# Side-chain changes in a minibinder against a Streptomyces anti-sigma factor antagonist

Target sequence: MHQEPAPLTRHLRVHQDRGHTVLEFHGEIDIAAALEIAPYLDRVTAHQGVRLVIDLRQVDFFDCSGLRLLYRARSRALAQDGELQLVCTHPLTLRIMRVTGLSRLLTAHPTLDAALGQPEATSGSL

Starting binder sequence: PSMLEINMAFVMAEGKPTPEEYEAVDEALLEVLAQAGVDVDELRKQMRERVEASPGVIAEARRKQ

Structure prediction before any mutation:
Amino acid sequence: MHQEPAPLTRHLRVHQDRGHTVLEFHGEIDIAAALEIAPYLDRVTAHQGVRLVIDLRQVDFFDCSGLRLLYRARSRALAQDGELQLVCTHPLTLRIMRVTGLSRLLTAHPTLDAALGQPEATSGSL
Amino acid sequence: PSMLEINMAFVMAEGKPTPEEYEAVDEALLEVLAQAGVDVDELRKQMRERVEASPGVIAEARRKQ
């Protein structure tokens, strides 16, 4: 189903899929992009039980502001007794997450279906 | 502690980092990208150009407000 709501910024598209809010990040996620994304991210993570997916497959690069945005999304979703899933296939982005340690907090799925389907029992593992 | 460990503490922190802390984390990221064969000089230039081309938005982002 090719459902394309209007982009909220040039760095963010939002849609719903199987009860999840999907945030698609696009392009280079620097401090300006993070500032534009943050209000929407804060809005969707203000709902109790939010089921959130962040899709990084269209991200070319992100700096520390982008990394903090991912952490913020996770922290806010968990505070609402919700969840955050990540879709990422870009080897460079996965390497950034590994070397910064963020991969210990967020499991990257190769597809949206994997993030939304019946993933392995990875929740709650520390 | 390595720069990567410091960068992780920065990523986990809820506060607003100083400009120097931002640059240190960004340089660590650029080092990883350089080891992967990415043209980090171009990325560094793009980061600076974004700050200079969007003065109101970037200035506000740096002020945490």

The target was an anti-sigma factor antagonist from Streptomyces, or possibly one domain of it, and the binder was a 65-residue design with three helices. The helical parts of the target site presented nonpolar side chains (Ile31, Ala32, Leu35, Cys64, Leu67, Leu92, Ile96, Val99 and Leu102) alongside Ser65, Tyr71, Thr100 and the basic Arg68, Arg72 and Arg95. Its loops supplied Phe61, Phe62 and the acidic Glu28, Asp30 and Asp63.

Nothing here was measured; all structures and effects on binding were computed. Each mutant was compared with the parent sequence, meaning the best design up to that point.

## 1. G15E

G15E, in the loop after the binder's first helix, was computed to be unfavorable and was dropped. Neither the starting design nor the mutant could be placed reliably on the target, so no contact could account for the result.

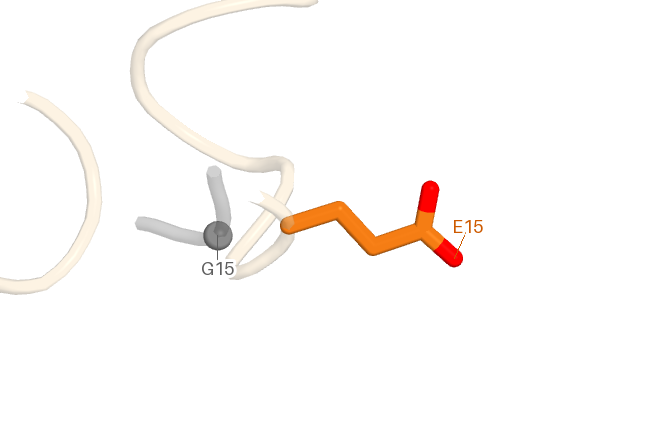
G15E, with the old binder laid onto the new pose, the old side chain in gray and the new in orange; target residues, blue in close-ups, are too distant to appear here. Only one of the repeated predictions is pictured each time, with dashes for its possible hydrogen bonds; the description keeps to bonds found in a majority of the models.

## 2. M47K

Predicted binding was essentially unchanged by M47K in binder helix 3, and Met47 was retained. The change exchanged a flexible nonpolar side chain for a positively charged one, and the binder's position remained uncertain with either.

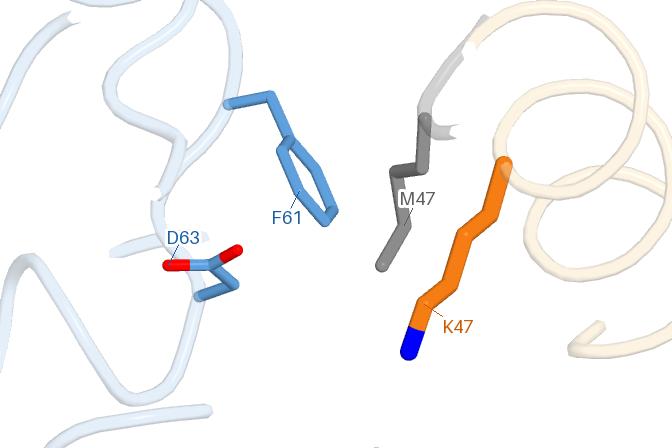
M47K, shown with target Phe61 and Asp63.

## 3. M12I

The M12I mutant, altered in binder helix 1, was a poorer predicted binder and was set aside. Isoleucine branches close to the backbone and generally suits helices less well than methionine. That may have contributed, although neither sequence gave a dependable complex in which to look for a cause.

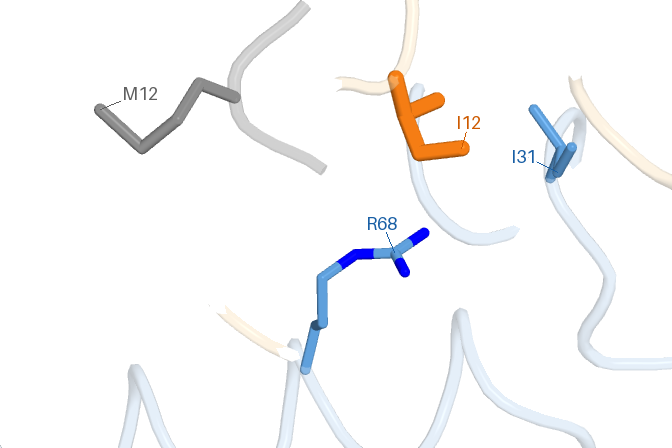
M12I with target Ile31 and Arg68, the old binder superimposed on the new pose.

## 4. D26W

D26W in binder helix 2 was computed to be roughly neutral and was not adopted. Replacing a small acid with a large aromatic ring added nonpolar surface, but the binding mode stayed unresolved.

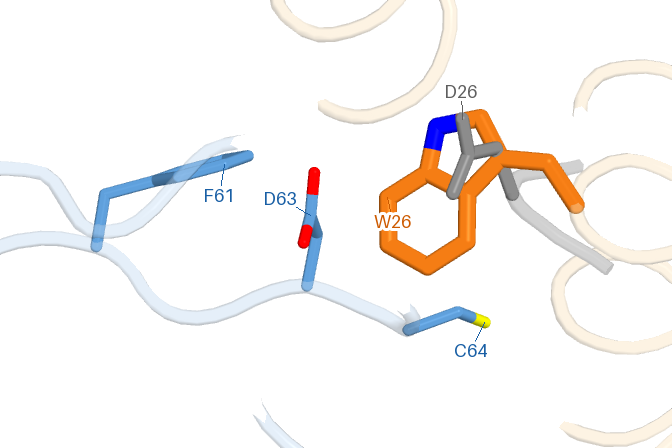
D26W, shown with target Phe61, Asp63 and Cys64.

## 5. D26R

At the same position, D26R was predicted to diminish binding, so the binder kept Asp26. A positive charge might in principle complement the target's acidic loops, but no well-defined complex emerged, and the reason for the decline was unclear.

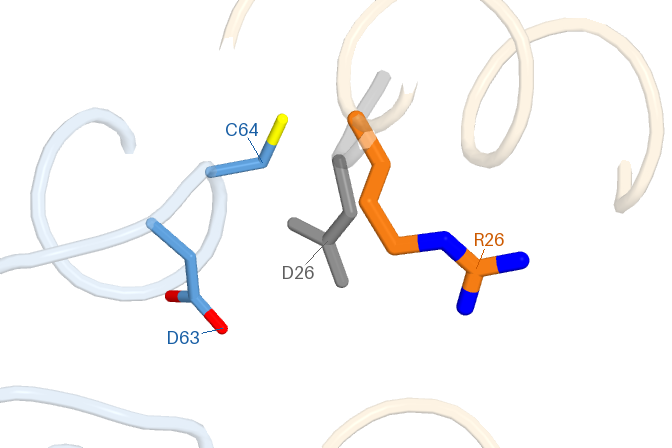
D26R, shown with target Asp63 and Cys64.

## 6. R50A

R50A in binder helix 3 was expected to reduce affinity and was rejected. It cut a long, basic side chain back to a methyl group. With the binder's placement in doubt before and after, the loss could not be assigned to a specific interaction.

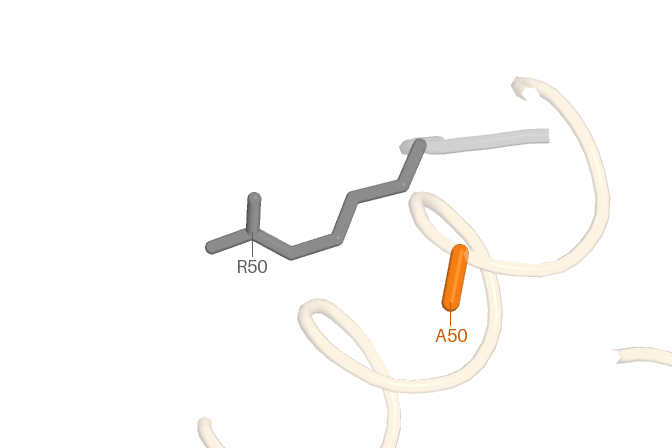
R50A, with the old binder overlaid on the new pose and no target residue near enough to draw.

## 7. K16V

K16V, in the loop between binder helices 1 and 2, was predicted to boost binding greatly, and this mutant became the parent sequence. The lysine version had lacked a reliable position on the target, whereas the mutant took up a defined one, with Val16 resting against target Leu35.

A compact hydrocarbon side chain can cover a leucine without the cost of drawing a charge out of water, which plausibly favored valine. Removing a positive charge may also have eased the loop's approach to target Arg68 and Arg72.

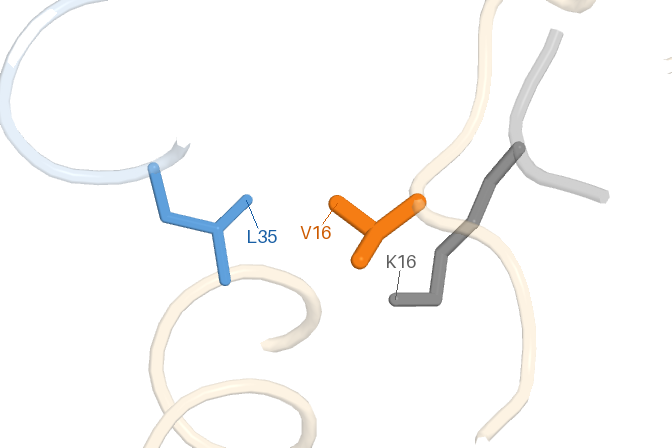
K16V with target Leu35, the old binder laid onto the new pose.

## 8. M47Y

With M47Y in binder helix 3, the modelled interface improved, and the change was carried forward. Met47 had lain against target Phe61 and Asp63. Tyr47 preserved those contacts, reached target Phe62 and formed a hydrogen bond to its backbone. Elsewhere, binder Tyr22 met target Ser65 and binder Val51 met target Ile31, while binder Leu43 lost touch with Phe61.

Tyrosine probably suited this target loop because it offered both a ring for the phenylalanines and a hydroxyl for the backbone. Lysine had brought no benefit here, although it was tested in a parent sequence without a settled position.

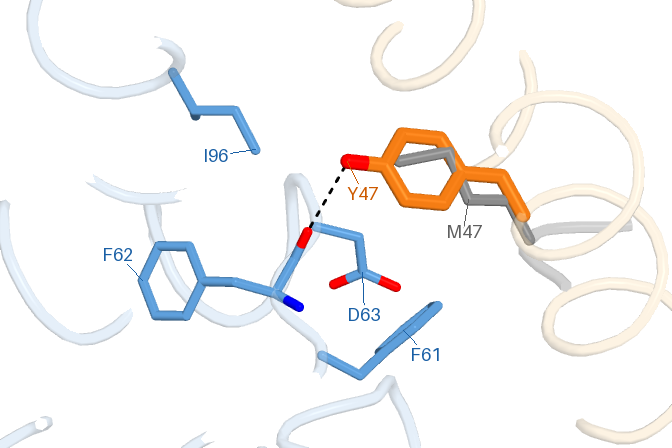
M47Y, shown with target Phe61, Phe62, Asp63 and Ile96.

## 9. N7V

N7V in binder helix 1 was computed to be favorable and joined K16V and M47Y in the parent sequence. Asn7 had made no persistent contact with the target, and Val7 only grazed target Cys64 and Thr100. Binder Val11 and Leu29 gained contacts with target Leu67 and Cys64, respectively. In exchange, binder Tyr22, Leu33 and Tyr47 lost their respective packing against target Ser65, Arg95 and Phe62, though the Tyr47 hydrogen bond survived.

The valine's own contacts seemed too light to explain the gain. Replacing a polar amide with a small nonpolar group may instead have let neighboring binder residues settle better around target Cys64 and Leu67.

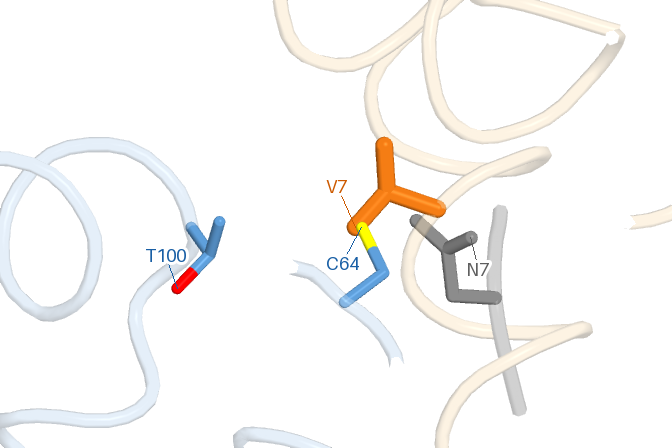
N7V, shown with target Cys64 and Thr100.

## 10. V57F

The modelled interface deteriorated with V57F in binder helix 3, and valine was kept. Val57 had sat against target Ala32, whereas Phe57 lay against Ile31 instead. Binder Val11 also gained a contact with target Leu102. The ring may have been too large for the space beside Ala32, and it perhaps added little at Ile31, which other binder side chains already covered.

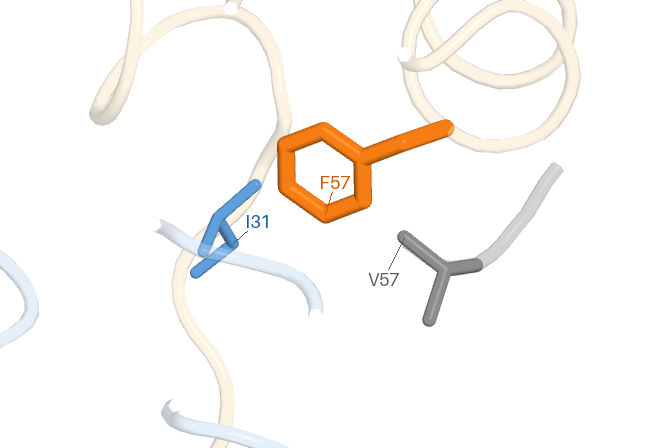
V57F with target Ile31, the old binder superimposed on the new pose.

## 11. Y22R

Y22R in binder helix 2 was expected to reduce affinity and was discarded. Like the tyrosine, Arg22 contacted target Ile31, and it added a salt bridge to target Asp63. Binder Val11 reached target Leu102, while the salt bridge between binder Glu14 and target Arg72 disappeared.

An aromatic ring probably made a better partner for Ile31 than the flexible arginine chain. A new salt bridge need not offset such a loss, since both charges must shed water to pair.

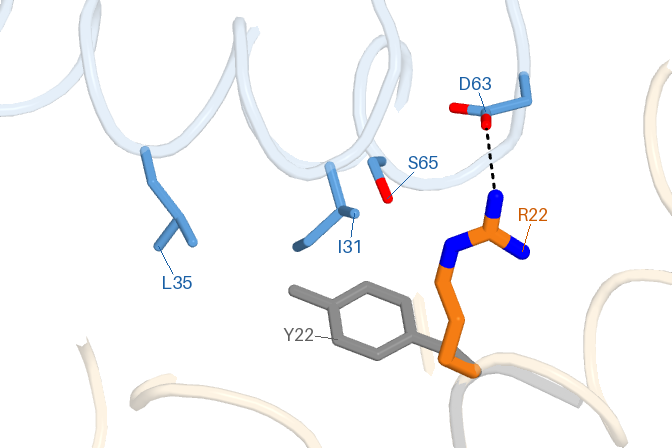
Y22R, shown with target Ile31, Leu35, Asp63 and Ser65.

## 12. V57I

V57I left predicted binding about where it was, and the parent sequence stood. Ile57 in binder helix 3 touched target Ala32 just as valine had, with no shifts elsewhere. Together with V57F, this suggested that the position tolerated a slightly larger branched side chain more readily than an aromatic ring.

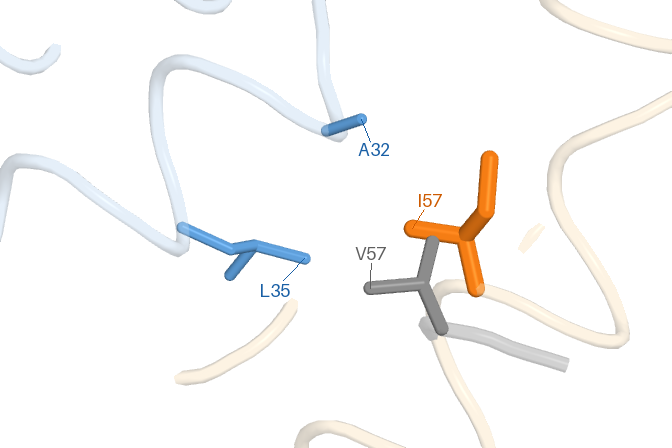
V57I, shown with target Ala32 and Leu35.

## 13. A61H

The A61H mutant, altered near the end of binder helix 3, was neither a better nor a poorer predicted binder and was not taken forward. Both alanine and histidine contacted target Leu35. Binder Val7 now sat more firmly against target Thr100, and binder Asp26 no longer lay near the like-charged target Asp63. However, binder Glu14 lost its salt bridge to target Arg72, and binder Ile58 parted from target Ile31. These shifts may have cancelled out, or each may have mattered little.

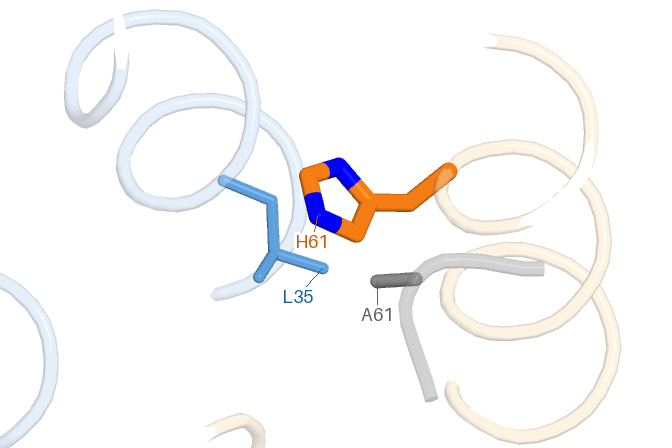
A61H, shown with target Leu35.

## 14. G15E

G15E, now made in the parent sequence carrying Val7, Val16 and Tyr47, was computed to be neutral, and glycine stayed. Either residue in this binder loop formed a backbone hydrogen bond to target Arg68, and the glutamate side chain added no contact. That plausibly explained the tolerance. The same change had been unfavorable in the starting design, so its predicted effect depended on the surrounding sequence.

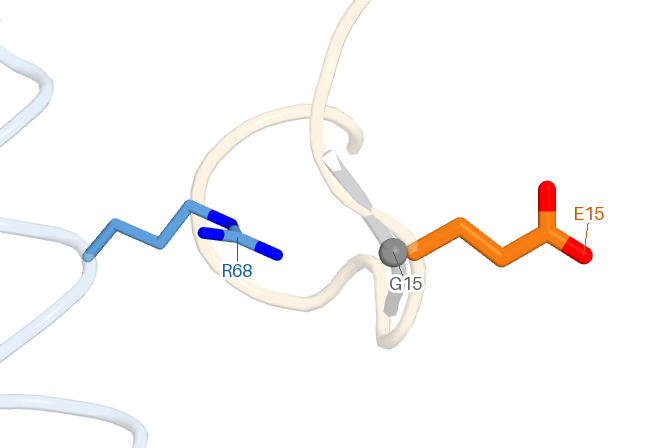
G15E, shown with target Arg68.

## 15. R50N

R50N in binder helix 3 was expected to have little effect on affinity and was not retained. Arg50 had formed salt bridges with target Glu28 and Asp30 and lain against Asp30 and Phe61. Asn50 kept only the packing against Asp30. Binder Leu43 regained contact with target Phe61, and binder Glu14 lost its pairing with target Arg72.

The salt bridges apparently contributed little net benefit, or Leu43 compensated for them. R50A had been unfavorable in the starting design, so this tolerance could not be assumed for every replacement or background.

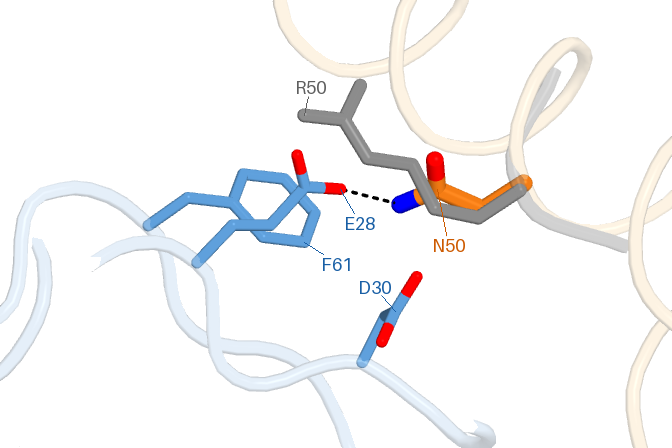
R50N, shown with target Glu28, Asp30 and Phe61.

## 16. V7W

V7W in binder helix 1 was predicted to diminish binding, and Val7 remained. Where valine had only brushed target Cys64 and Thr100, tryptophan pressed against both and against Leu67. At the same time, binder Leu4 lost contact with Thr100, binder Val11 lost Leu67, and the salt bridge from binder Glu14 to target Arg72 broke. The large ring seemed to gain its contacts by displacing its neighbors, consistent with a position best filled by a small nonpolar residue.

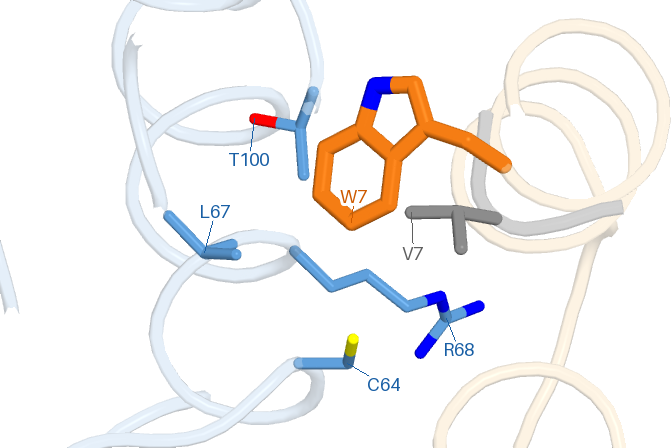
V7W, shown with target Cys64, Leu67, Arg68 and Thr100.

## Final design and preferences of the target

The best design was mutant 9, which combined K16V, M47Y and N7V. It was a far better predicted binder than the starting design, and its interface was modelled with confidence.

Final binder sequence: PSMLEIVMAFVMAEGVPTPEEYEAVDEALLEVLAQAGVDVDELRKQYRERVEASPGVIAEARRKQ

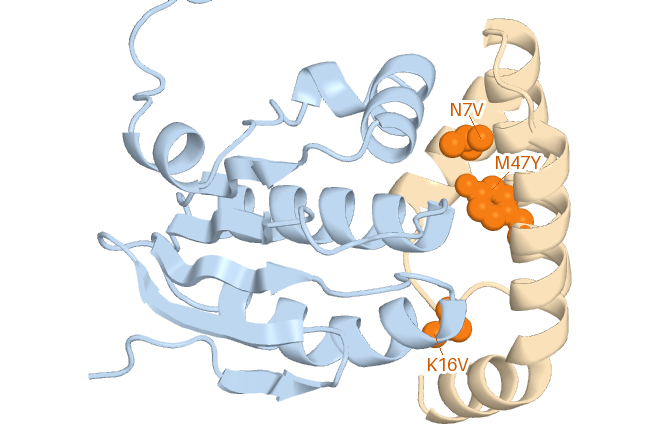
The whole final complex, with the target in pale blue, the binder in pale orange and the changed side chains Val7, Val16 and Tyr47 as orange spheres.

The modelled interface was largely nonpolar and involved all three binder helices. In helix 1, Leu4, Phe10, Val11 and Met12 together covered target Thr100, Cys64, Leu67, Arg68 and Tyr71, and the backbone of the following loop hydrogen-bonded to Arg68. In helix 2, Val25, Leu29, Val32 and Leu33 lay across target Cys64, Ile96 and Val99. Helix 3 ran from target Leu92 and Phe61 to Ile31, Ala32 and Leu35. Most of these binder positions were never varied, so their individual importance was unknown.

Among the positions tested, the predictions favored a compact nonpolar side chain at binder position 16 against target Leu35, a ring able to hydrogen-bond at position 47 beside target Phe61 to Asp63, and a small nonpolar residue at position 7. They also favored keeping tyrosine at position 22 against target Ile31, and valine or isoleucine at position 57 against target Ala32. Salt bridges appeared less decisive, and binder positions 15, 50 and 61 each tolerated a replacement once the interface was defined. The predictions argued against lysine at position 16, bulky rings at positions 7 and 57, and giving up the ring of Tyr22 for a charge pair.